# Nanobody substitutions against the phosphohistidine phosphatase SixA

The target is the phosphohistidine phosphatase SixA from Puniceicoccales.

Target sequence: MRLYLLRHAEASYDAPSDSERELTPKGEKSIEKLCGLLKPKEFGDLLAVHHSTLLRAKQTAQLFREGLGLSIPQIEIAGLAPENDPLALLSFLHGSDKDLMIVGHNPHLSILTAWLLTGNPSADCIDFKKSGLLCLERGSGPSFRRPAGVWVLSWFLTNNPVSN

Starting nanobody, numbered sequentially along the chain: QVKLEESGGGSVQTGGSLRLTCAASGRTDSIKFMGWFRQAPGKEREFVSGINWDGSLAGYADSVKGRFTISRDNAKNTVDLQMNSLKPEDTAIYYCAASSRWPHFIPQDDYDYWGQGTQVTVSS

Predicted starting complex, target first:
């Protein structure tokens, strides 16, 4: 079982409210570039793209699906906002027999990733950049020493891995 | 082992509101997710909204986003669907569903238990 975590693309602050911030043209292009690095068949076991209630996450999910030609639906999830507790996802992540995708925000995604990879949600182990796509593979289920189970980093794609 | 009963259906004008309630009874300790589906005449049953057992995650279909809110009442062992800004296209039989597994929200085959349905009619 694979878990895909996508941080929303760059969004404008020129909006009536934070929840209504829209992707910039640069943000949209970054998702197009990301999709160009991927093959649609890698997502064949994915049933839906889950995104937060914030418009920038919804737009990122839509562009990702369109850019890869995925016919799967998207679902808005309350509980994926930047300030929400990543612990709420644990049973969802371990209960699934299908691949999962979440489009969300920092610090929520960074804390979740630290927890899944190290067992310590306070670990400073990832720079989860905007438009970054992380792939984790589920190892073993939750235990006393690893309440979030054991997860393995498969790959992480970022917008600007190396300049020049 | 699990019985689901819907209530709160009825008729309302466009722009109105309704609140559906699903009461679960029986072996409810096995339930992981509860949700609402709907079926309009001549159409397939479609996902509307779902909520995990402890209420920490809630999902919504695009067609109802911003208008419907799902919630769980810990004291009553119920799941409510608050439907606001209702449109004629929301007219359907609404079914409560529950799963003893970790469903993926949308596939109706992931849900083990179903209510009998409650009619919602939105007139213009």
């Amino acid at each position: 079982m694979r878990l895909y975590l996508l941080r929303h693309a760059e969004a404008s602050y020129d909006a009536p409210s934070d929840s209504e911030r829209e992707l910039t043209p640069k943000g949209e292009k970054s998702i197009e570039k990301l999709c160009g690095l991927l093959k649609p068949k890698e997502f064949g076991d994915l049933l839906a793209v889950h995104h937060s209630t914030l418009l920038r996450a919804k737009q990122t999910a839509q562009l990702f699906r369109e850019g890869l030609g995925l016919s799967i639906p998207q679902i808005e999830i309350a509980g994926l906002a930047p300030e929400n507790d990543p612990l709420a996802l644990l049973s969802f992540l371990h209960g699934s027999d299908k691949d999962l995708m979440i489009v969300g925000h920092n610090p929520h995604l960074s804390i979740l990733t630290a927890w899944l990879l190290t067992g310590n949600p306070s670990a400073d182990c990832i720079d989860f950049k905007k438009s970054g796509l992380l792939c984790l593979e589920r190892g073993s289920g939750p235990s006393f020493r690893r309440p979030a189970g054991v997860w393995v980093l498969s790959w992480f794609l970022t917008n600007n891995p190396v300049s020049n | 082992q699990v019985k689901l009963e819907e209530s709160g259906g009825g008729s309302v004008q466009t722009g109105g509101s309704l609140r559906l309630t699903c009461a679960a009874s029986g072996r409810t300790d096995s339930i992981k997710f509860m949700g609402w589906f709907r079926q309009a005449p001549g159409k397939e049953r479609e996902f509307v909204s779902g909520i995990n057992w402890d209420g920490s995650l809630a999902g919504y279909a695009d067609s109802v986003k911003g208008r419907f809110t799902i919630s769980r009442d810990n004291a009553k062992n119920t799941v409510d669907l608050q439907m606001n800004s209702l449109k004629p296209e929301d007219t359907a039989i609404y079914y409560c569903a529950a799963s003893s597994r970790w469903p993926h929200f949308i596939p109706q085959d992931d849900y083990d238990y179903w209510g009998q349905g409650t009619q919602v009619t939105v007139s213009s």

None of these binders has been made or assayed, so every structure and binding effect below is a prediction.

## H104→W + D110→E

Both positions are in the binder's CDR3. H104 rests against target L47 and K98 and hydrogen-bonds to S96 and D97, while D110 has no stable partner. Checked in silico, the pair looks like a major downgrade. The mutant cannot be placed reliably on the target, leaving no contacts to interpret, and the starting design remains the current lead.

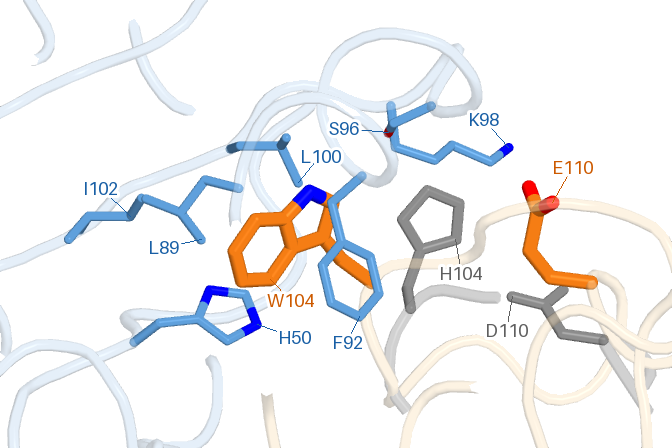
H104→W + D110→E near target H50, F92, S96 and K98, with old side chains gray, new ones orange and target residues blue. These views use one predicted model apiece and draw its polar contacts as dashes; the text counts only contacts that most of the models share.

## H104→W + I106→V

The same tryptophan now comes with a smaller side chain at binder I106, which lies against target P73 and I75. If you make these substitutions, predicted binding falls steeply, again without a dependable complex. W104 is common to both mutants, but neither tests it alone.

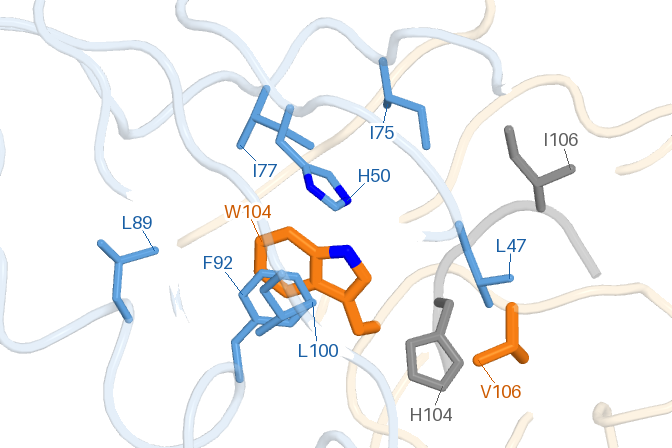
H104→W + I106→V laid onto the earlier design's pose, near target L47, H50, I75 and F92.

## I106→V + D110→E

This mutant keeps binder H104, shortening I106 beside target P73 and I75 and lengthening the unengaged D110. According to the model, binding increases, and this becomes the current lead.

V106 keeps both neighbours and adds target A48. E110 reaches the target's loop, hydrogen-bonding to S96 and lying along K98. Binder H104 gains hydrogen bonds to target H50 and the F92 backbone, and framework F47 meets target I75, although binder L57 and W102 lose some contact. CDR3 appears to have reseated, and the credit cannot be divided from this mutant alone.

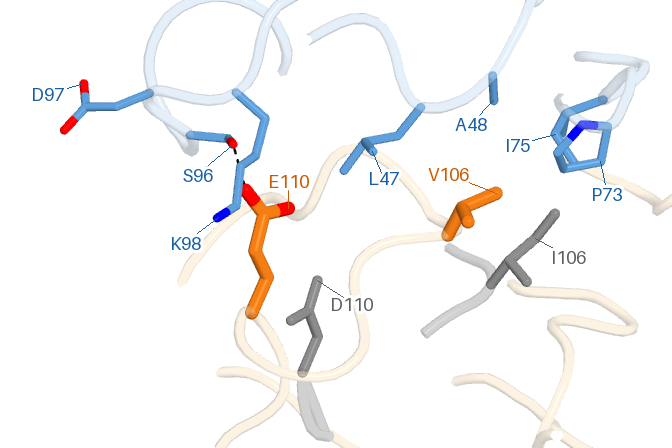
I106→V + D110→E with target A48, P73, I75, S96 and K98.

## F105→L

Binder F105 sits among target H50, I75, I77 and F92, a largely hydrophobic patch between strands and a helix. In silico, leucine looks like a severe downgrade, with no trustworthy binding mode. It is just as nonpolar, so the patch probably needs the ring's size or flat shape.

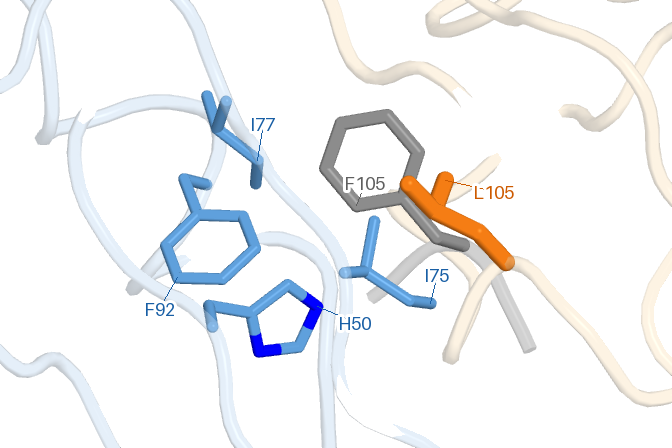
F105→L beside target H50, I75, I77 and F92.

## E110→D

This reverts the binder glutamate that contacts target S96 and K98, leaving V106 in place. Make the reversion and predicted binding drops sharply, and the model no longer settles on a complex. The charge is unchanged, so reach is the likely issue: with V106 present, the extra methylene seems necessary to bring the carboxylate to the loop.

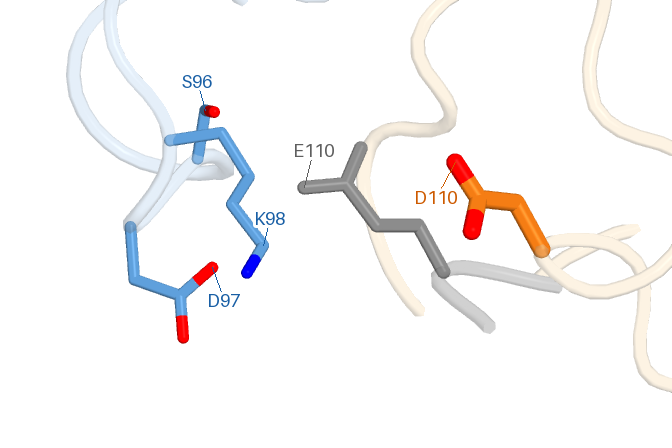
E110→D next to target S96, D97 and K98.

## H104→G

In the current lead, binder H104 nestles against target F92, S96 and L100. Its side chain hydrogen-bonds to the F92 and K98 backbones, and its own backbone to H50. The model has glycine decreasing binding greatly, with no credible docking. Removing the ring presumably empties this recess and loosens CDR3.

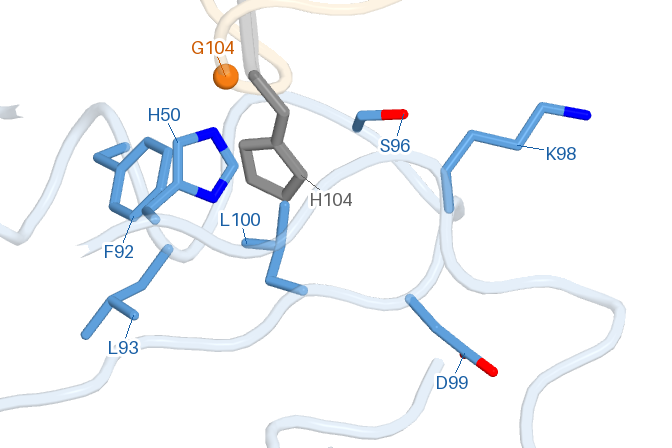
H104→G among target H50, F92, S96, K98 and L100.

## W102→Y

Binder W102 leans on S91 and F92 of the target's helix. Checked computationally, tyrosine looks like an upgrade and is carried forward. Y102 keeps only the S91 contact, so the contacts do not explain the gain.

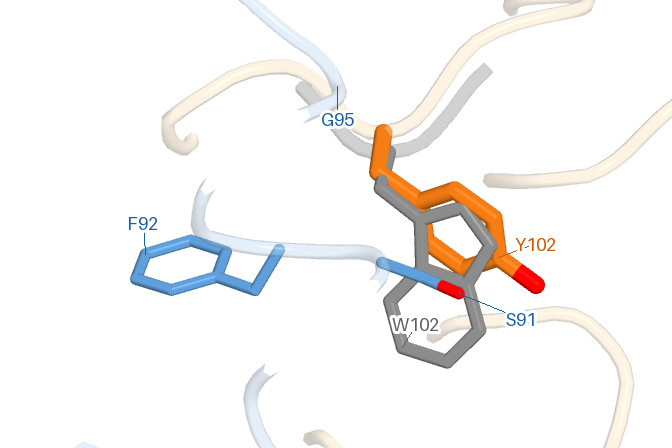
W102→Y beside target S91, F92 and G95.

## Y102→D + P107→R

Binder Y102 touches target S91, and P107 lies against target L47 and K98. If you change both, expected binding goes down a long way.

D102 still meets the helix and even hydrogen-bonds to the F92 backbone. R107 retains L47 but brings a positive charge close to K98, while binder D62 loses its hydrogen bonds to target H51 and Q74. Repulsion and the loss of proline's rigidity are plausible causes, though the aspartate may contribute.

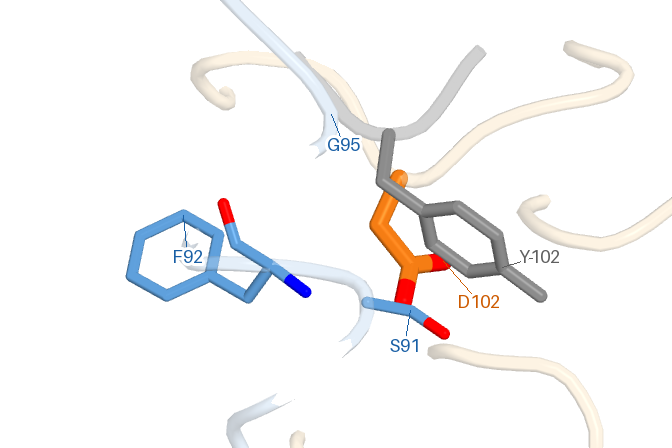
The Y102→D substitution with target S91, F92 and G95.

## N52→A + A58→T

In the binder's CDR2, N52 makes no persistent contact, and A58 pairs backbone to backbone with A78 on a target strand. According to the model, these substitutions increase binding, and both join the current lead.

The contacts are unchanged and offer no explanation. Threonine's liking for extended backbone might steady the pairing, but the effect could equally come from A52.

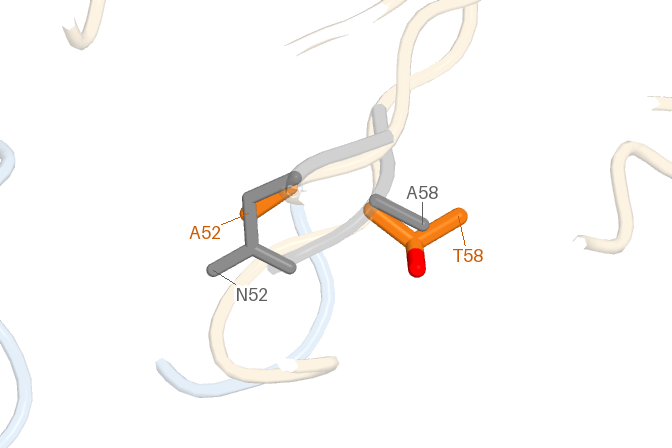
N52→A + A58→T, with no target residue close enough to be drawn.

## Y102→W

Tryptophan returns at binder position 102, where tyrosine touches target S91. In silico it looks like a wash, so Y102 stays. W102 regains target F92 to no evident benefit, and tyrosine's earlier advantage seems to depend on the surrounding sequence.

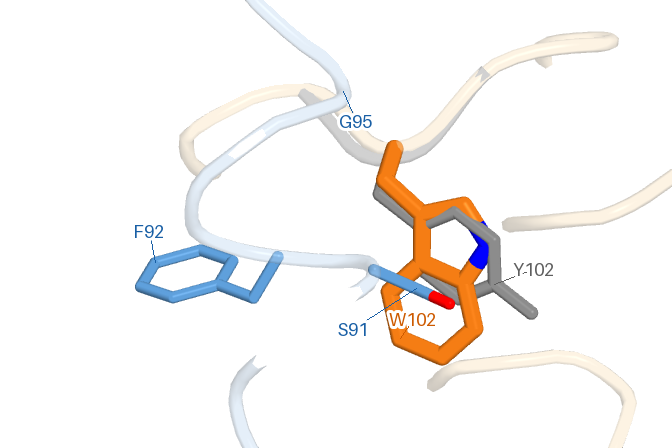
Y102→W near target S91, F92 and G95.

## Y102→V + V106→F

This mutant shrinks binder Y102, next to target S91, and enlarges V106, which fits against target A48, P73 and I75. Make this pair and modelled binding goes down.

V102 touches S91 and F92, while F106 keeps P73 and I75 but loses A48. Binder H104 also loses its hydrogen bond to target F92, and F105 leaves target H50. A bulky F106 may lever the loop out of place, although its effect is not separated from that of V102.

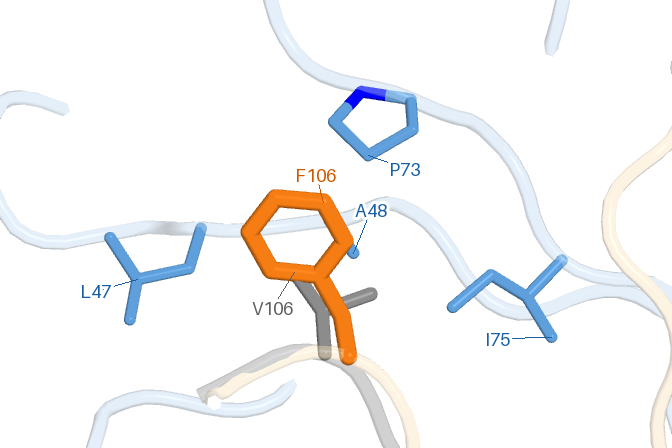
The V106→F substitution beside target L47, A48, P73 and I75.

## P107→Q

Here binder P107, against target L47 and K98, changes alone. The model indicates that glutamine decreases binding. Q107 keeps both neighbours, but binder V106 trades target P73 for L47, and E110 slips off target K98. With no charge introduced, the likely reading is that proline holds this stretch of CDR3 in shape.

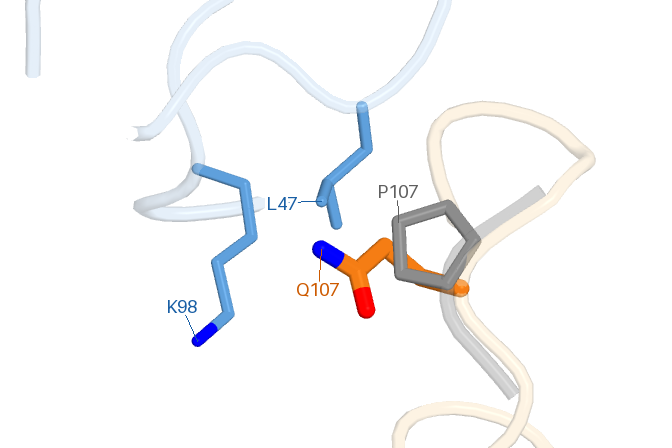
P107→Q with target L47 and K98.

## G59→S + F105→I

Binder G59 only grazes the target strand at I75, E76 and I77, while F105 occupies the patch formed by H50, I75, I77 and F92. Checked in silico, this looks like a large downgrade, and no reliable complex emerges. That fits the leucine result at 105, but a new side chain at 59 could also crowd the strand.

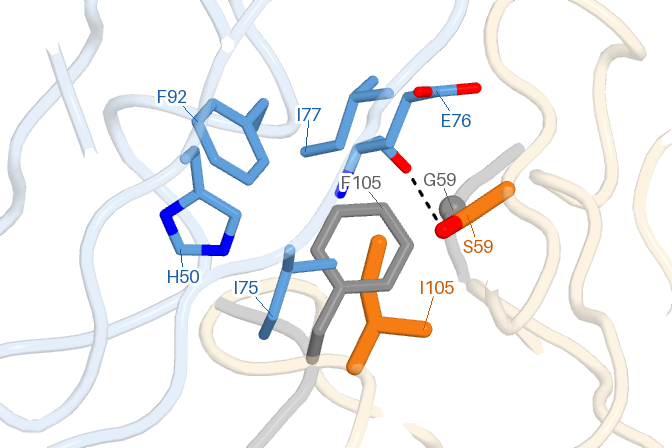
G59→S + F105→I near target H50, I75, E76, I77 and F92.

## F33→V + H104→W

Binder F33, in CDR1, has no lasting target contact. H104 lies against target F92, S96 and L100 and hydrogen-bonds to H50, F92 and K98. If you make both substitutions, predicted binding goes up, and the mutant becomes the current lead.

W104 keeps the hydrogen bonds to H50 and F92, and its indole sits among target H50, L89, F92, L100 and I102, a mostly hydrophobic pocket between helix and sheet. Binder V33 and A52 now touch target F92, while F105 gives up H50, I75 and F92.

Tryptophan appeared earlier in two mutants predicted to be far weaker, so context evidently matters. The smaller V33 may make room for this rearrangement, but the substitutions adopted in between may matter too.

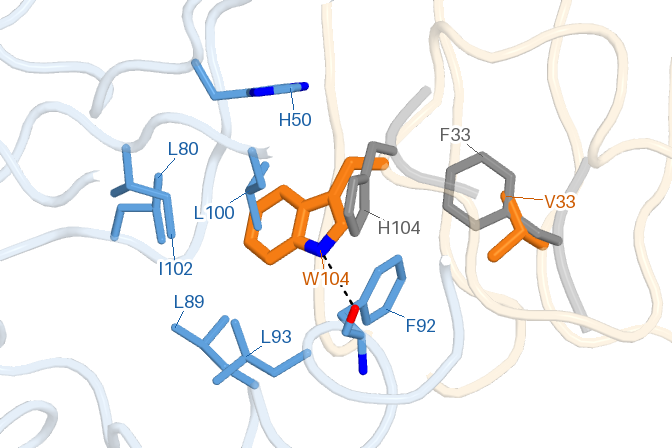
F33→V + H104→W with target H50, L89, F92, L100 and I102.

## S56→T + G59→S

Binder S56 skims target A78, G79, A88 and F92, and G59 brushes the strand around target E76. According to the model, enlarging both greatly decreases binding.

T56 hydrogen-bonds to the target's A88 backbone and S59 to its E76 backbone, but the binder shifts. Binder V33 and A52 come off target F92, and F47 comes off target I75. The new polar contacts seem a poor exchange for that hydrophobic packing.

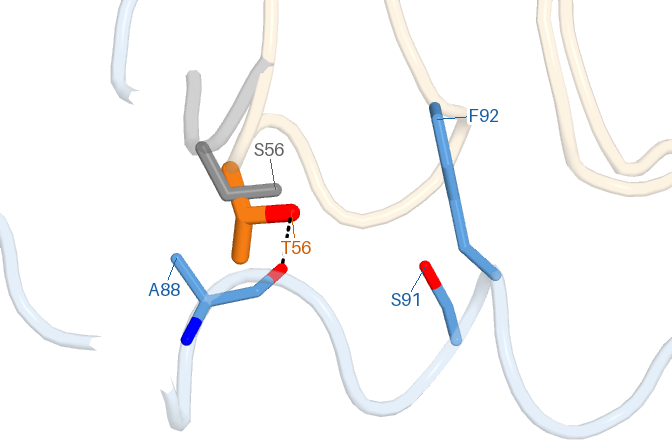
The S56→T substitution beside target A88, S91 and F92.

## L57→I + Y102→H

Binder L57 bridges target I77, G79, L89 and F92. Y102 now covers target S91, F92 and G95, with a backbone hydrogen bond to G95. Computationally the pair looks like a steep downgrade, with no well-defined complex. Isoleucine's branch near the backbone may not fit leucine's niche, or histidine may cover the helix poorly, and this mutant cannot tell us which.

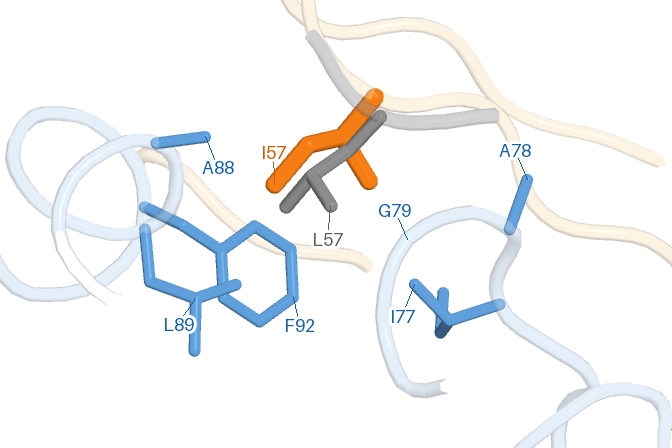
The L57→I substitution among target I77, G79, L89 and F92.

## T58→D + D109→H

Binder T58 pairs with the backbone of target A78, and D109 forms a salt bridge with target K98. Make these substitutions and predicted binding falls heavily.

D58 preserves the pairing, but H109 has no stable contact. Binder E110 also loses target K98, and Y102 loses target G95. The missing salt bridge is the natural suspect, though D58 is not cleared.

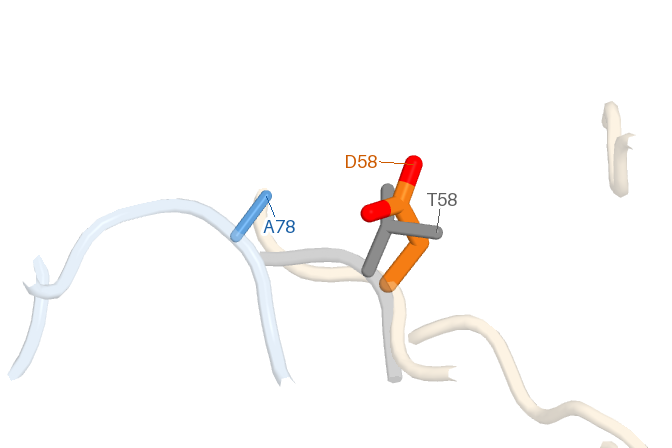
The T58→D substitution next to target A78.

## S56→A + D109→R

This mutant trims binder S56, lightly in contact with target A78, G79, A88 and F92, and reverses the charge of D109, the partner of target K98. The model again predicts a large decrease in binding.

A56 remains marginal and R109 finds no partner. Binder Y102 loses its hydrogen bond to target G95, and D62 loses contacts with target H51 and E76. Both mutants that remove the acid at 109 fare badly, which points to the salt bridge, although neither isolates it.

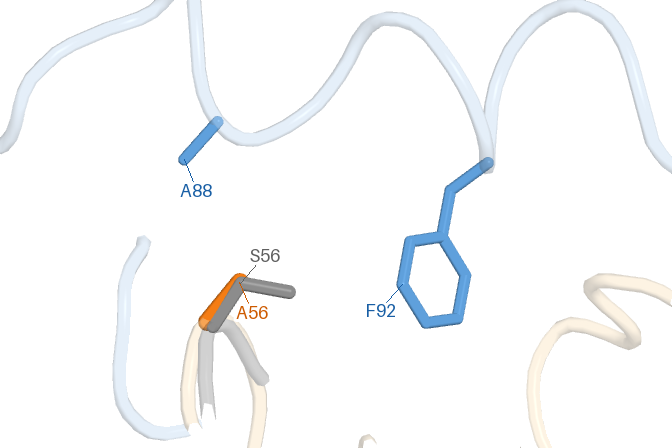
The S56→A substitution near target A88 and F92.

## The final design and what SixA asks of a binder

The best design carries F33→V + N52→A + A58→T + W102→Y + H104→W + I106→V + D110→E. It has a confidently modelled interface and is predicted to bind far better than the start.

Final sequence: QVKLEESGGGSVQTGGSLRLTCAASGRTDSIKVMGWFRQAPGKEREFVSGIAWDGSLTGYADSVKGRFTISRDNAKNTVDLQMNSLKPEDTAIYYCAASSRYPWFVPQDEYDYWGQGTQVTVSS

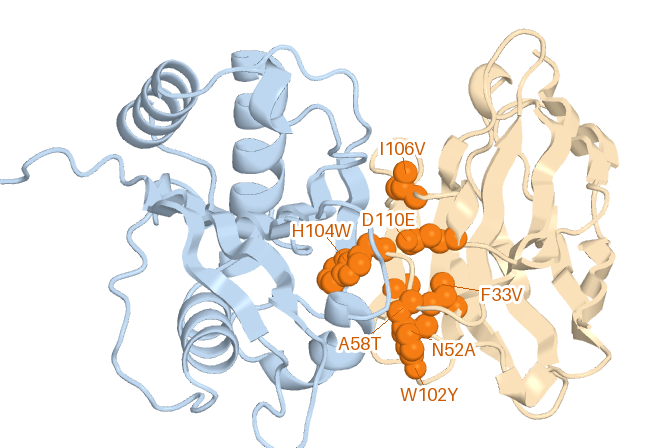
The whole final complex, with the target pale blue, the binder pale orange and side chains that differ from the start as orange spheres.

The predictions favor hydrophobic cover around target F92, supplied by binder V33, A52, L57, Y102 and W104. Position 104 wants a ring that can also donate a hydrogen bond, with tryptophan favored only in the later background containing V33. At 105, phenylalanine is preferred to aliphatic replacements, although those were tried before W104 took over much of its patch. Tyrosine or tryptophan serves at 102.

Along the target strand from Q74 to A78, the favored designs keep backbone pairing through binder T58, Y60 and D62, plus a salt bridge from binder K65 to target E76. Binder G59 is best left alone, since both mutants containing serine there are predicted to be much weaker.

Near target L47, P73 and I75, the predictions favor a compact hydrophobic residue at binder 106, followed by proline. The target's S96–K98 loop calls for acids: binder D109 for the salt bridge, and glutamate at 110 for reach. They argue against positive charge near target K98, and against gaining hydrogen bonds at the expense of the packing around target F92.